The target is DWB64_02470, a UPF0122 family protein from Eubacteriales, possibly represented here by a single domain. Its site is mostly helical and combines exposed hydrophobic side chains with charged ones. The starting binder lays two helices against it.

Target sequence: MIEKKLELTLLFDFYGELLTEKQEEVMSLYLIDDYGFVEIGENLSISRQAVYDKIKKSTKMLYDYEDRLGLVKRYNERQLKLMNVVSKLESLRAYQETDGLNDIIEEVQAILSL

Starting binder: MSVEEELEEAEEAIEEKEEEIEELLDEIKEAADDGDSEDLKITILELRIALVEYGELYRNFDKVLAKAVKERRN

Computed backbone of the complex, before any changes:
Amino acid sequence: MIEKKLELTLLFDFYGELLTEKQEEVMSLYLIDDYGFVEIGENLSISRQAVYDKIKKSTKMLYDYEDRLGLVKRYNERQLKLMNVVSKLESLRAYQETDGLNDIIEEVQAILSL
Amino acid sequence: MSVEEELEEAEEAIEEKEEEIEELLDEIKEAADDGDSEDLKITILELRIALVEYGELYRNFDKVLAKAVKERRN
């Protein structure tokens, strides 16, 4: 599924260097280069089943790191707050209204305190 | 470069960006108080860019942190 693949790509961005070299190679082909299992197997001279098994194991490792460290969760929470403020600033600029400016300033300062 | 040095550099980059953001907040407030609509537009754009960059710096810091945690377990 596209949603699961996007989530897995974010996990790989944070934790991919913690995988073995072979696991990282398989996952990069799968997630970054968007290769199918057959293409990965041809590229790496391993069976399609071996590709599936490596992706499955690597995926479990990425989620295990997230269970322990929570870095993707923390990133998503910070990005949501940042993008909300960025959107409010664009509205303030576009409508030339300063009534909410002090509230926006306080929101930014709160983000910096996290 | 060691992971510890990478963490220090990432932390310094965040701190420098935080100082930049605080200065931009002061400038936005001054532009609004002065009624300088052109300066306000420019400073808002600068703040938006700085906020996006701040998120990217934290993303980098967290990636280095994950690497540091793994090395301590080895």
């Amino acid at each position: 599924m596209i949603e699961k693949k996007l989530e897995l790509t974010l996990l790989f961005d944070f934790y991919g260097e913690l995988l073995t070299e072979k696991q990282e190679e398989v996952m990069s082909l799968y997630l970054i280069d968007d290769y199918g299992f057959v293409e990965i197997g041809e590229n790496l001279s391993i069976s399609r089943q071996a590709v599936y098994d490596k992706i499955k194991k690597s995926t479990k490792m990425l989620y295990d790191y997230e269970d322990r460290l929570g870095l993707v969760k923390r990133y998503n929470e910070r990005q949501l707050k940042l993008m909300n403020v960025v959107s409010k600033l664009e509205s303030l600029r576009a409508y030339q209204e300063t009534d909410g400016l002090n509230d926006i300033i306080e929101e930014v300062q709160a983000i910096l305190s996290l | 470069m060691s992971v510890e040095e990478e963490l220090e550099e990432a932390e310094e980059a965040i701190e420098e960006k935080e100082e930049e953001i605080e200065e931009l907040l002061d400038e936005i407030k001054e532009a609004a108080d002065d009624g300088d609509s052109e300066d306000l537009k420019i400073t808002i754009l600068e703040l938006r860019i700085a906020l996006v960059e701040y998120g990217e710096l934290y993303r980098n810091f967290d990636k280095v942190l994950a690497k540091a945690v793994k090395e301590r377990r080895n």

The binder's first helix meets target Leu101, Ile105, Val108 and Leu112. Its second runs from target Arg93 past Leu89 and Leu82 to Asp13, Phe14 and Leu18. All structures and binding outcomes here are computed, not measured. Each variant is built on and compared with the current lead, initially the starting binder, and mutations always refer to the binder.

## Variant 1: Lys41Pro

The Lys41Pro variant is predicted to bind less tightly than the current lead. Lys41, in the second helix, rests against target Arg93 and Gln96. Proline keeps no stable contact, and binder Ile44 also loses Arg93. Proline lacks both lysine's reach and a backbone amide hydrogen, so it may disturb the helix too.

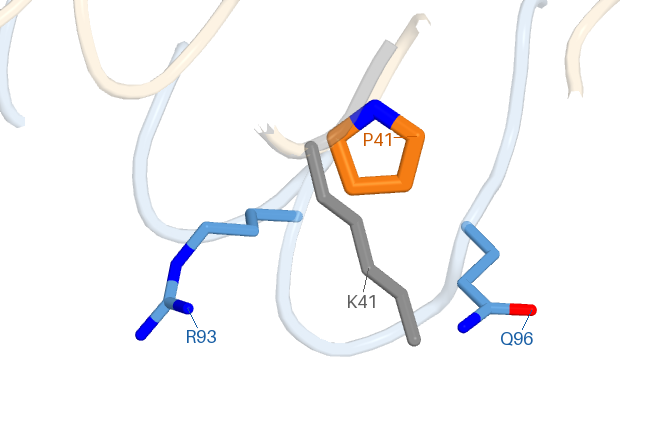
Lys41Pro beside target Arg93 and Gln96, with the old side chain gray, the new one orange and target residues blue. In every panel, a dashed line is a polar contact in that particular model; a bond that most other predictions lack is treated as absent in the text.

## Variant 2: Ile28Met + Lys41Val + Tyr54Val

Ile28Met + Lys41Val + Tyr54Val strongly disfavors binding in the model. Met28 extends from target Leu101 to Leu89 and Ile105, but Val41 gives up Gln96, and Val54 loses the tyrosine's hold on Leu82 and Leu112. Removing that ring may leave a hydrophobic gap, although the mutations cannot be judged separately.

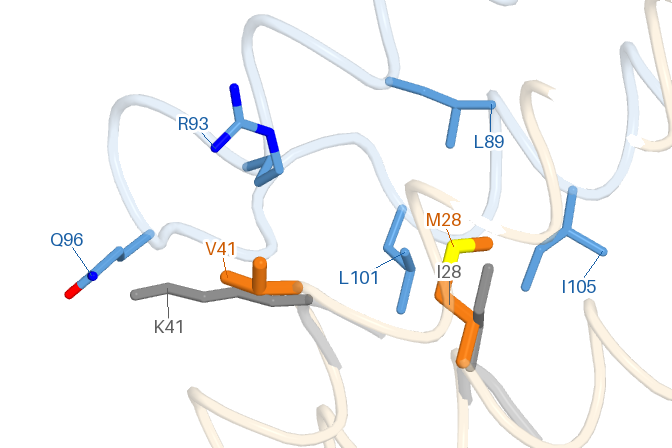
Ile28Met and Lys41Val with target Leu89, Arg93, Gln96, Leu101 and Ile105.

## Variant 3: Ala32Val

The expected effect of Ala32Val is to weaken binding. Ala32, in the first helix, grazes target Thr98 and Leu101. Valine only brushes Leu101, while binder Lys41 loses Arg93. A branched side chain, less suited to helices than alanine, may shift this end of the binder.

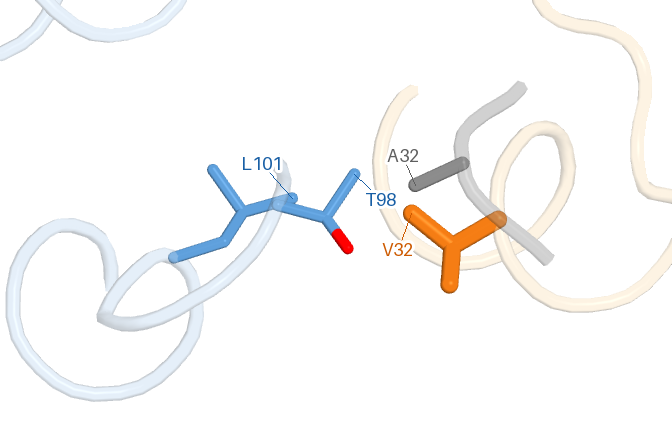
Ala32Val near target Thr98 and Leu101.

## Variant 4: Tyr58Met + Arg59Lys + Lys70His

With Tyr58Met + Arg59Lys + Lys70His, predicted binding is looser than the current lead's. Met58 still lies against target Arg78. Lys59 keeps the salt bridge to target Asp13 but drops the hydrogen bond to Tyr75, and His70 touches target Leu18 without bonding to its backbone. Other contacts shift in both directions, leaving no single clear cause.

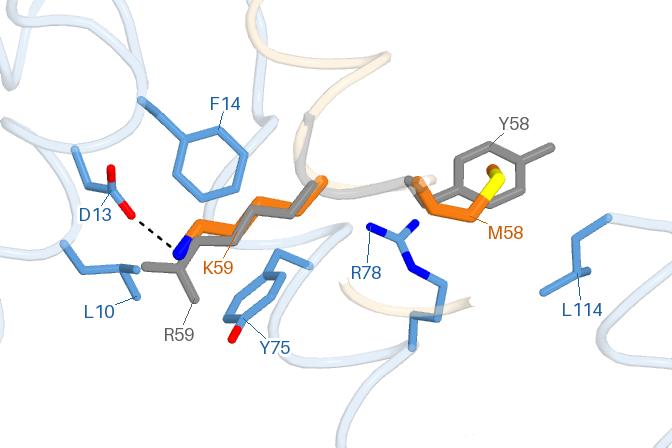
Arg59Lys and Tyr58Met with target Asp13, Phe14, Tyr75 and Arg78.

## Variant 5: Glu18Gln + Leu65Ile + Ala66Asn

Glu18Gln + Leu65Ile + Ala66Asn is computed to work heavily against binding. Originally, Glu18 skims target Leu112, Leu65 skims Leu71 and Arg74, and Ala66 sits against Tyr15. The variant has no reliable placement on the target, so new contacts cannot be read. Polar asparagine may fit poorly where alanine sat, but that is conjecture.

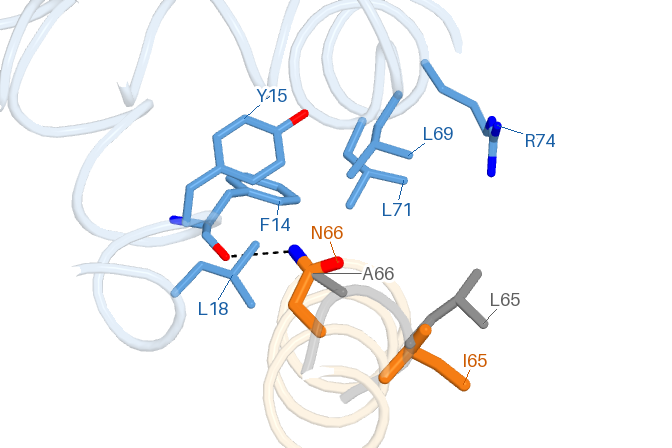
Ala66Asn and Leu65Ile near target Phe14, Tyr15, Leu71 and Arg74.

## Variant 6: Leu25Ala

Leu25Ala sharply weakens predicted binding. Leu25 nestles against target Ile105, Val108 and Gln109, and with alanine the model cannot settle on a bound arrangement. A methyl group probably falls short of this largely hydrophobic patch, which suggests that leucine anchors the first helix.

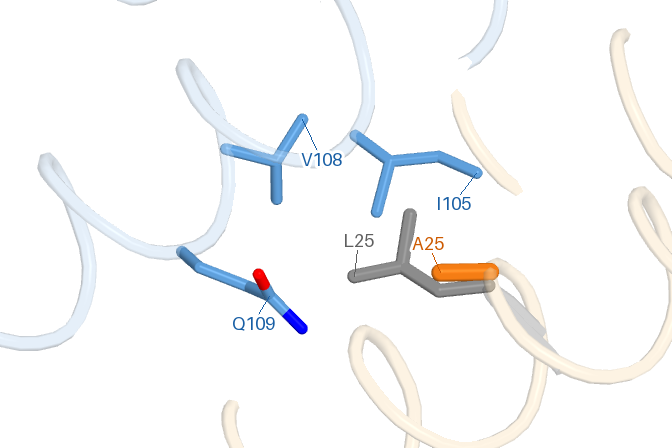
Leu25Ala, laid onto the earlier design's pose, with target Ile105, Val108 and Gln109.

## Variant 7: Leu51Trp

The Leu51Trp variant is expected to bind far less tightly than the current lead. Leu51 fits among target Leu82, Val86 and Val108, in the middle of the interface. Tryptophan yields no convincing complex. It is hydrophobic too, but its rigid double ring is probably too large for the space.

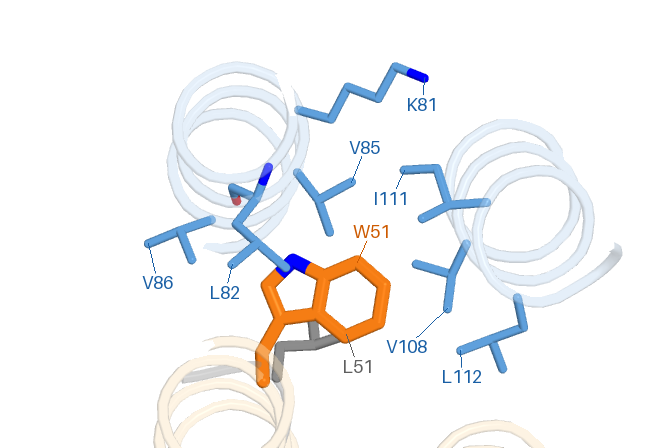
Leu51Trp among target Leu82, Val85, Val86, Val108 and Leu112.

## Variant 8: Lys29Leu + Val52Pro + Asp62Asn

Lys29Leu + Val52Pro + Asp62Asn strongly disfavors modelled binding. Leu29 retains target Ile105, while Pro52 loses valine's faint touch on Met83. Neutral Asn62 keeps target Leu71 but forfeits Phe14 and the salt bridge to Arg74. The lost charge and a proline in mid-helix are both plausible causes.

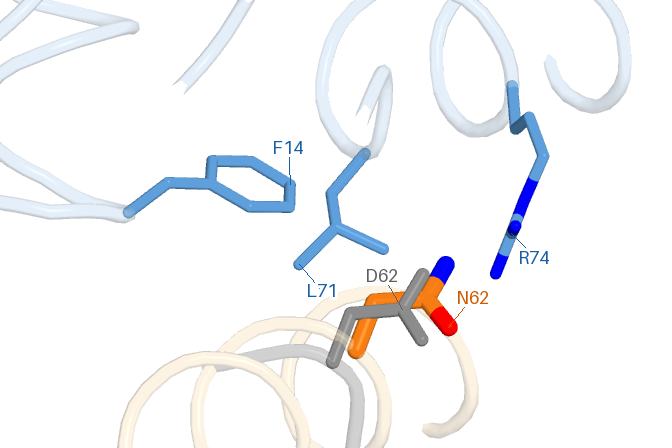
Asp62Asn with target Phe14, Leu71 and Arg74.

## Variant 9: Ala32Tyr

Ala32Tyr is predicted to weaken binding. Tyrosine presses against target Thr98 and Leu101, which alanine hardly reaches, yet binder Lys41 again loses Arg93. Both larger residues tried here share that loss, suggesting that bulk disturbs neighboring contacts even when it adds its own.

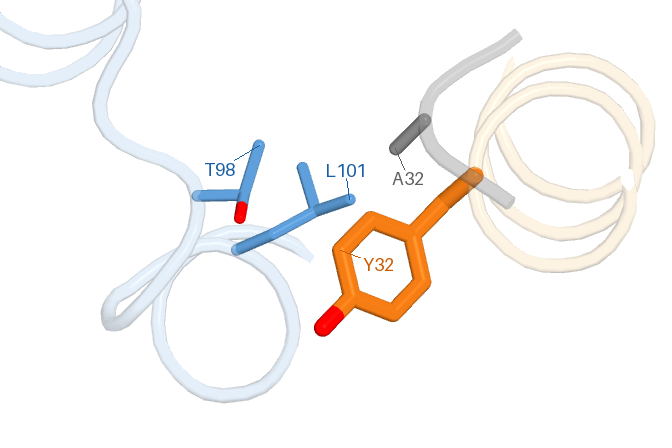
Ala32Tyr beside target Thr98 and Leu101.

## Variant 10: Leu51Tyr

The Leu51Tyr variant binds far less tightly than the current lead in the calculation. Leucine's fit among target Leu82, Val86 and Val108 gives way to an uncertain placement of the binder. Together with the tryptophan result, this points to a pocket too tight for large aromatic rings.

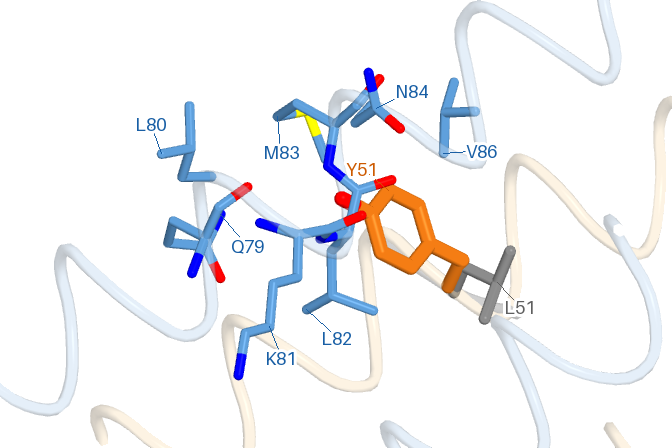
Leu51Tyr, laid onto the earlier design's pose, near target Leu82, Met83 and Val86.

## Variant 11: Glu22Trp + Tyr54Val + Arg59Phe

Glu22Trp + Tyr54Val + Arg59Phe is expected to hinder binding severely. Trp22 adds target Gln109 to its Leu112 contact, but Val54 again leaves Leu82 and Leu112. Phe59 stays against target Phe14 and Tyr75, with neither the Asp13 salt bridge nor the Tyr75 hydrogen bond. Tyr54Val has now accompanied two large losses, though never on its own.

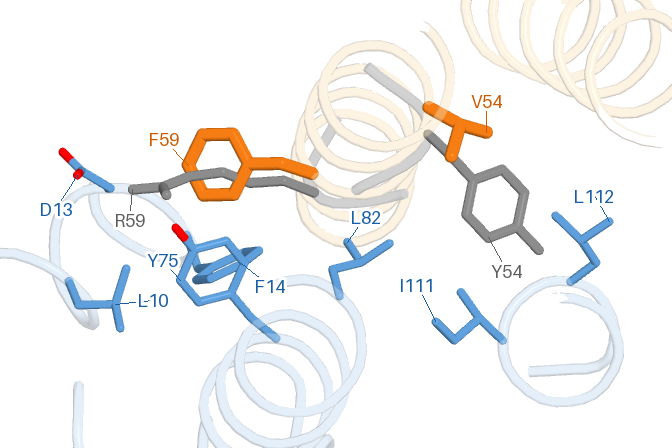
Arg59Phe and Tyr54Val with target Asp13, Phe14, Tyr75, Leu82 and Leu112.

## Variant 12: Leu25Asn + Leu40Val + Asp62Glu

Leu25Asn + Leu40Val + Asp62Glu greatly weakens computed binding, and no dependable bound structure emerges. Leu40 only grazes target Leu92 and Thr98, and Glu62 preserves the charge that paired with Arg74. Given the alanine result, the likeliest cause is a small polar residue at position 25, facing target Ile105 and Val108, but this variant does not isolate it.

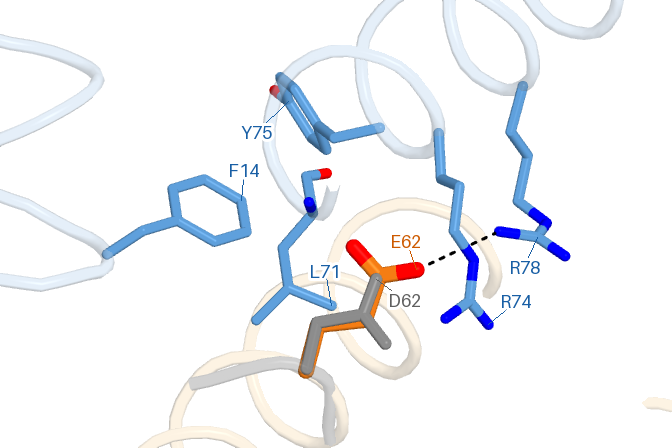
Asp62Glu near target Phe14, Leu71, Arg74, Tyr75 and Arg78.

## Variant 13: Tyr58Asp

The Tyr58Asp variant is predicted to bind much less tightly than the current lead. Tyr58 lies against target Arg78. Aspartate keeps that contact and forms salt bridges with Arg74 and Arg78, so the contacts alone do not explain the loss. Perhaps the ring's broad surface is worth more than ion pairs that must compete with water.

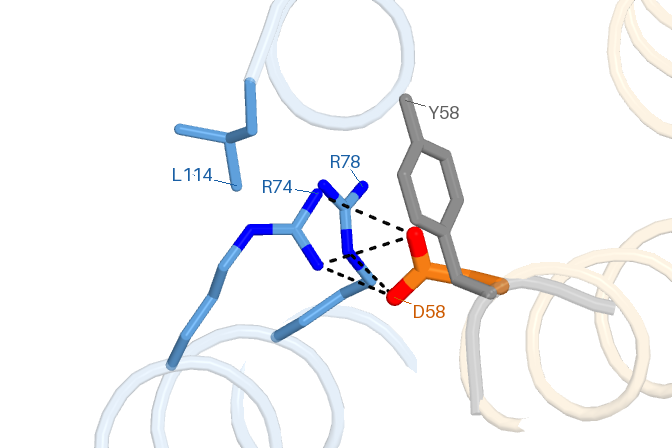
Tyr58Asp with target Arg74 and Arg78.

## Variant 14: Lys41Asp + Tyr58His + Leu65Met

Lys41Asp + Tyr58His + Leu65Met disfavors binding in the model. Asp41 leaves target Arg93 and Gln96 and merely brushes Ala94, while binder Ile44 also loses Arg93. His58 retains target Arg78, and Met65 loses leucine's light contacts. The losses around position 41 resemble those with proline, hinting that side-chain length matters there.

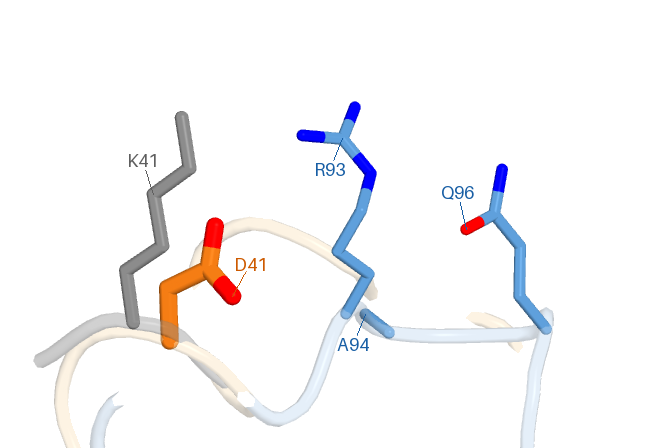
Lys41Asp near target Arg93, Ala94 and Gln96.

## Variant 15: Arg48Glu

The predicted effect of Arg48Glu is to strengthen binding. Arg48 forms a salt bridge with target Glu90 but sits close to the like-charged Arg93. Glutamate reverses this, pairing with Arg93 while lying near Glu90. It also keeps target Leu89 and adds Val86, and binder Leu45 now meets Arg93. Since either residue has a like-charged neighbor, the gain may come from a better-placed ion pair and closer packing. This variant becomes the current lead.

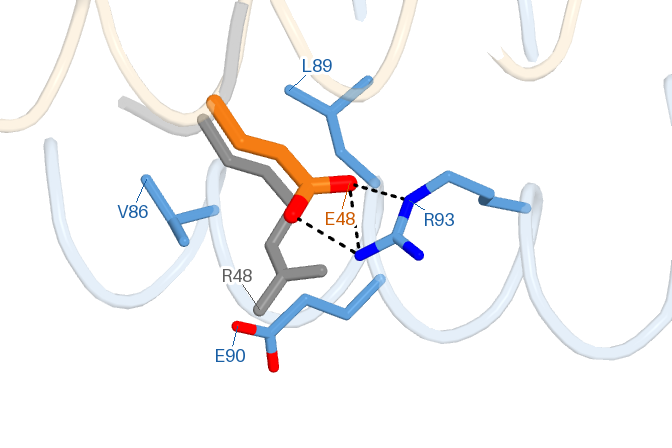
Arg48Glu with target Val86, Leu89, Glu90 and Arg93.

## Variant 16: Glu22Gln + Arg59Lys + Lys70His

Adding Glu22Gln + Arg59Lys + Lys70His gives tighter predicted binding than the current lead. Gln22 leaves target Leu112 and just reaches Gln109. Lys59 preserves arginine's contacts with target Asp13, Phe14 and Tyr75. His70 stays against target Leu18, trading the bond to its backbone for a hydrogen bond to Tyr65.

The latter two mutations also appeared in variant 4, with Tyr58Met and without Glu48 or Gln22, so context seems to matter and no one mutation earns the credit. All three join Arg48Glu in the current lead.

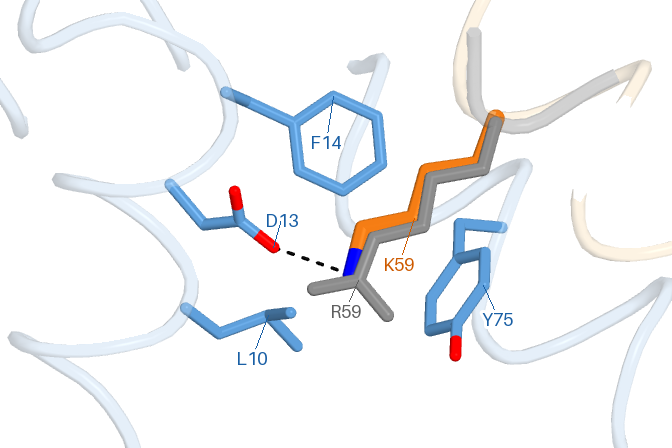
Arg59Lys with target Leu10, Asp13, Phe14 and Tyr75.

## Variant 17: Glu56Lys

Glu56Lys has an essentially neutral influence on modelled binding. Glu56 only skims target Tyr75, and lysine makes no lasting contact. A position so marginal to the interface apparently tolerates charge reversal. The current lead keeps Glu56.

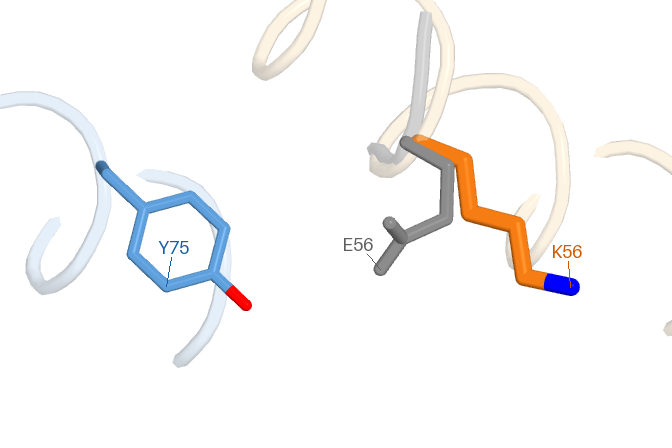
Glu56Lys near target Tyr75.

## Variant 18: Lys41Glu + Ala66Tyr + Val69Met

Lys41Glu + Ala66Tyr + Val69Met is expected to weaken binding. Glu41 keeps target Arg93 but loses Gln96, and Met69 loses target Leu69. Tyr66 reaches beyond target Tyr15 to Phe14, Leu18 and Leu71 and hydrogen-bonds to the target backbone. However, binder Asp62 loses Phe14, and His70 loses its bond to target Tyr65. The large ring may displace its neighbors, though the other mutations could be responsible.

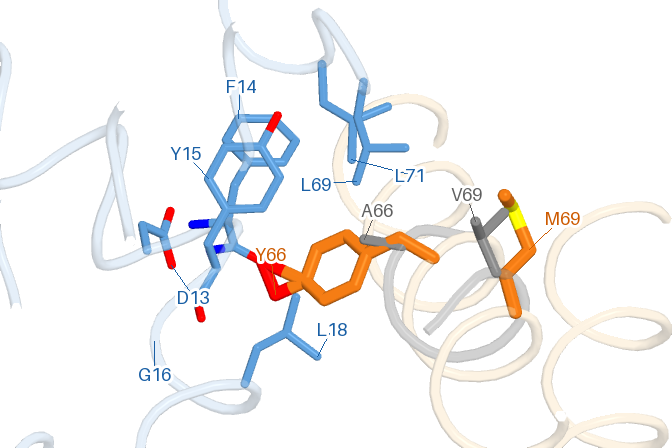
Ala66Tyr and Val69Met with target Phe14, Tyr15, Leu18, Leu69 and Leu71.

## What this target wants from a binder

The best design overall is variant 16, carrying Glu22Gln + Arg48Glu + Arg59Lys + Lys70His. It is predicted to bind far better than the starting binder, with a confidently modelled interface.

Final binder: MSVEEELEEAEEAIEEKEEEIQELLDEIKEAADDGDSEDLKITILELEIALVEYGELYKNFDKVLAKAVHERRN

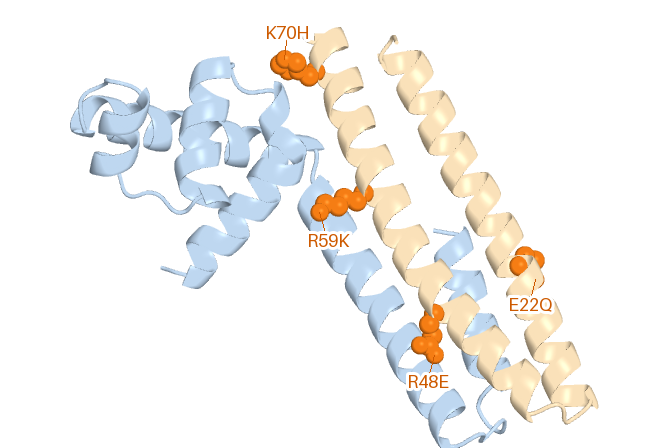
The final complex, with the target pale blue, the binder pale orange and side chains that differ from the start as orange spheres.

The predictions favor a hydrophobic center of closely matched size: binder Leu25 against target Ile105 and Val108, and Leu51 among target Leu82, Val86 and Val108. They support keeping Tyr58 against target Arg78 and, less directly, Tyr54 across target Leu82 and Leu112.

Around that center, they favor glutamate at binder position 48 to pair with target Arg93, a long lysine at 41 and a small alanine at 32. Evidence from combined mutations also supports a positive residue at 59 facing target Asp13 and aspartate at 62 facing Arg74. Gln22, Lys59 and His70 are supported only as a set, alongside Glu48.

The predictions argue against shrinking Leu25, putting large rings at 51, enlarging Ala32, replacing Tyr58 with aspartate or placing proline in the second helix. Extra contacts and salt bridges do not reliably improve predicted binding, so each new one should be weighed against the packing it displaces.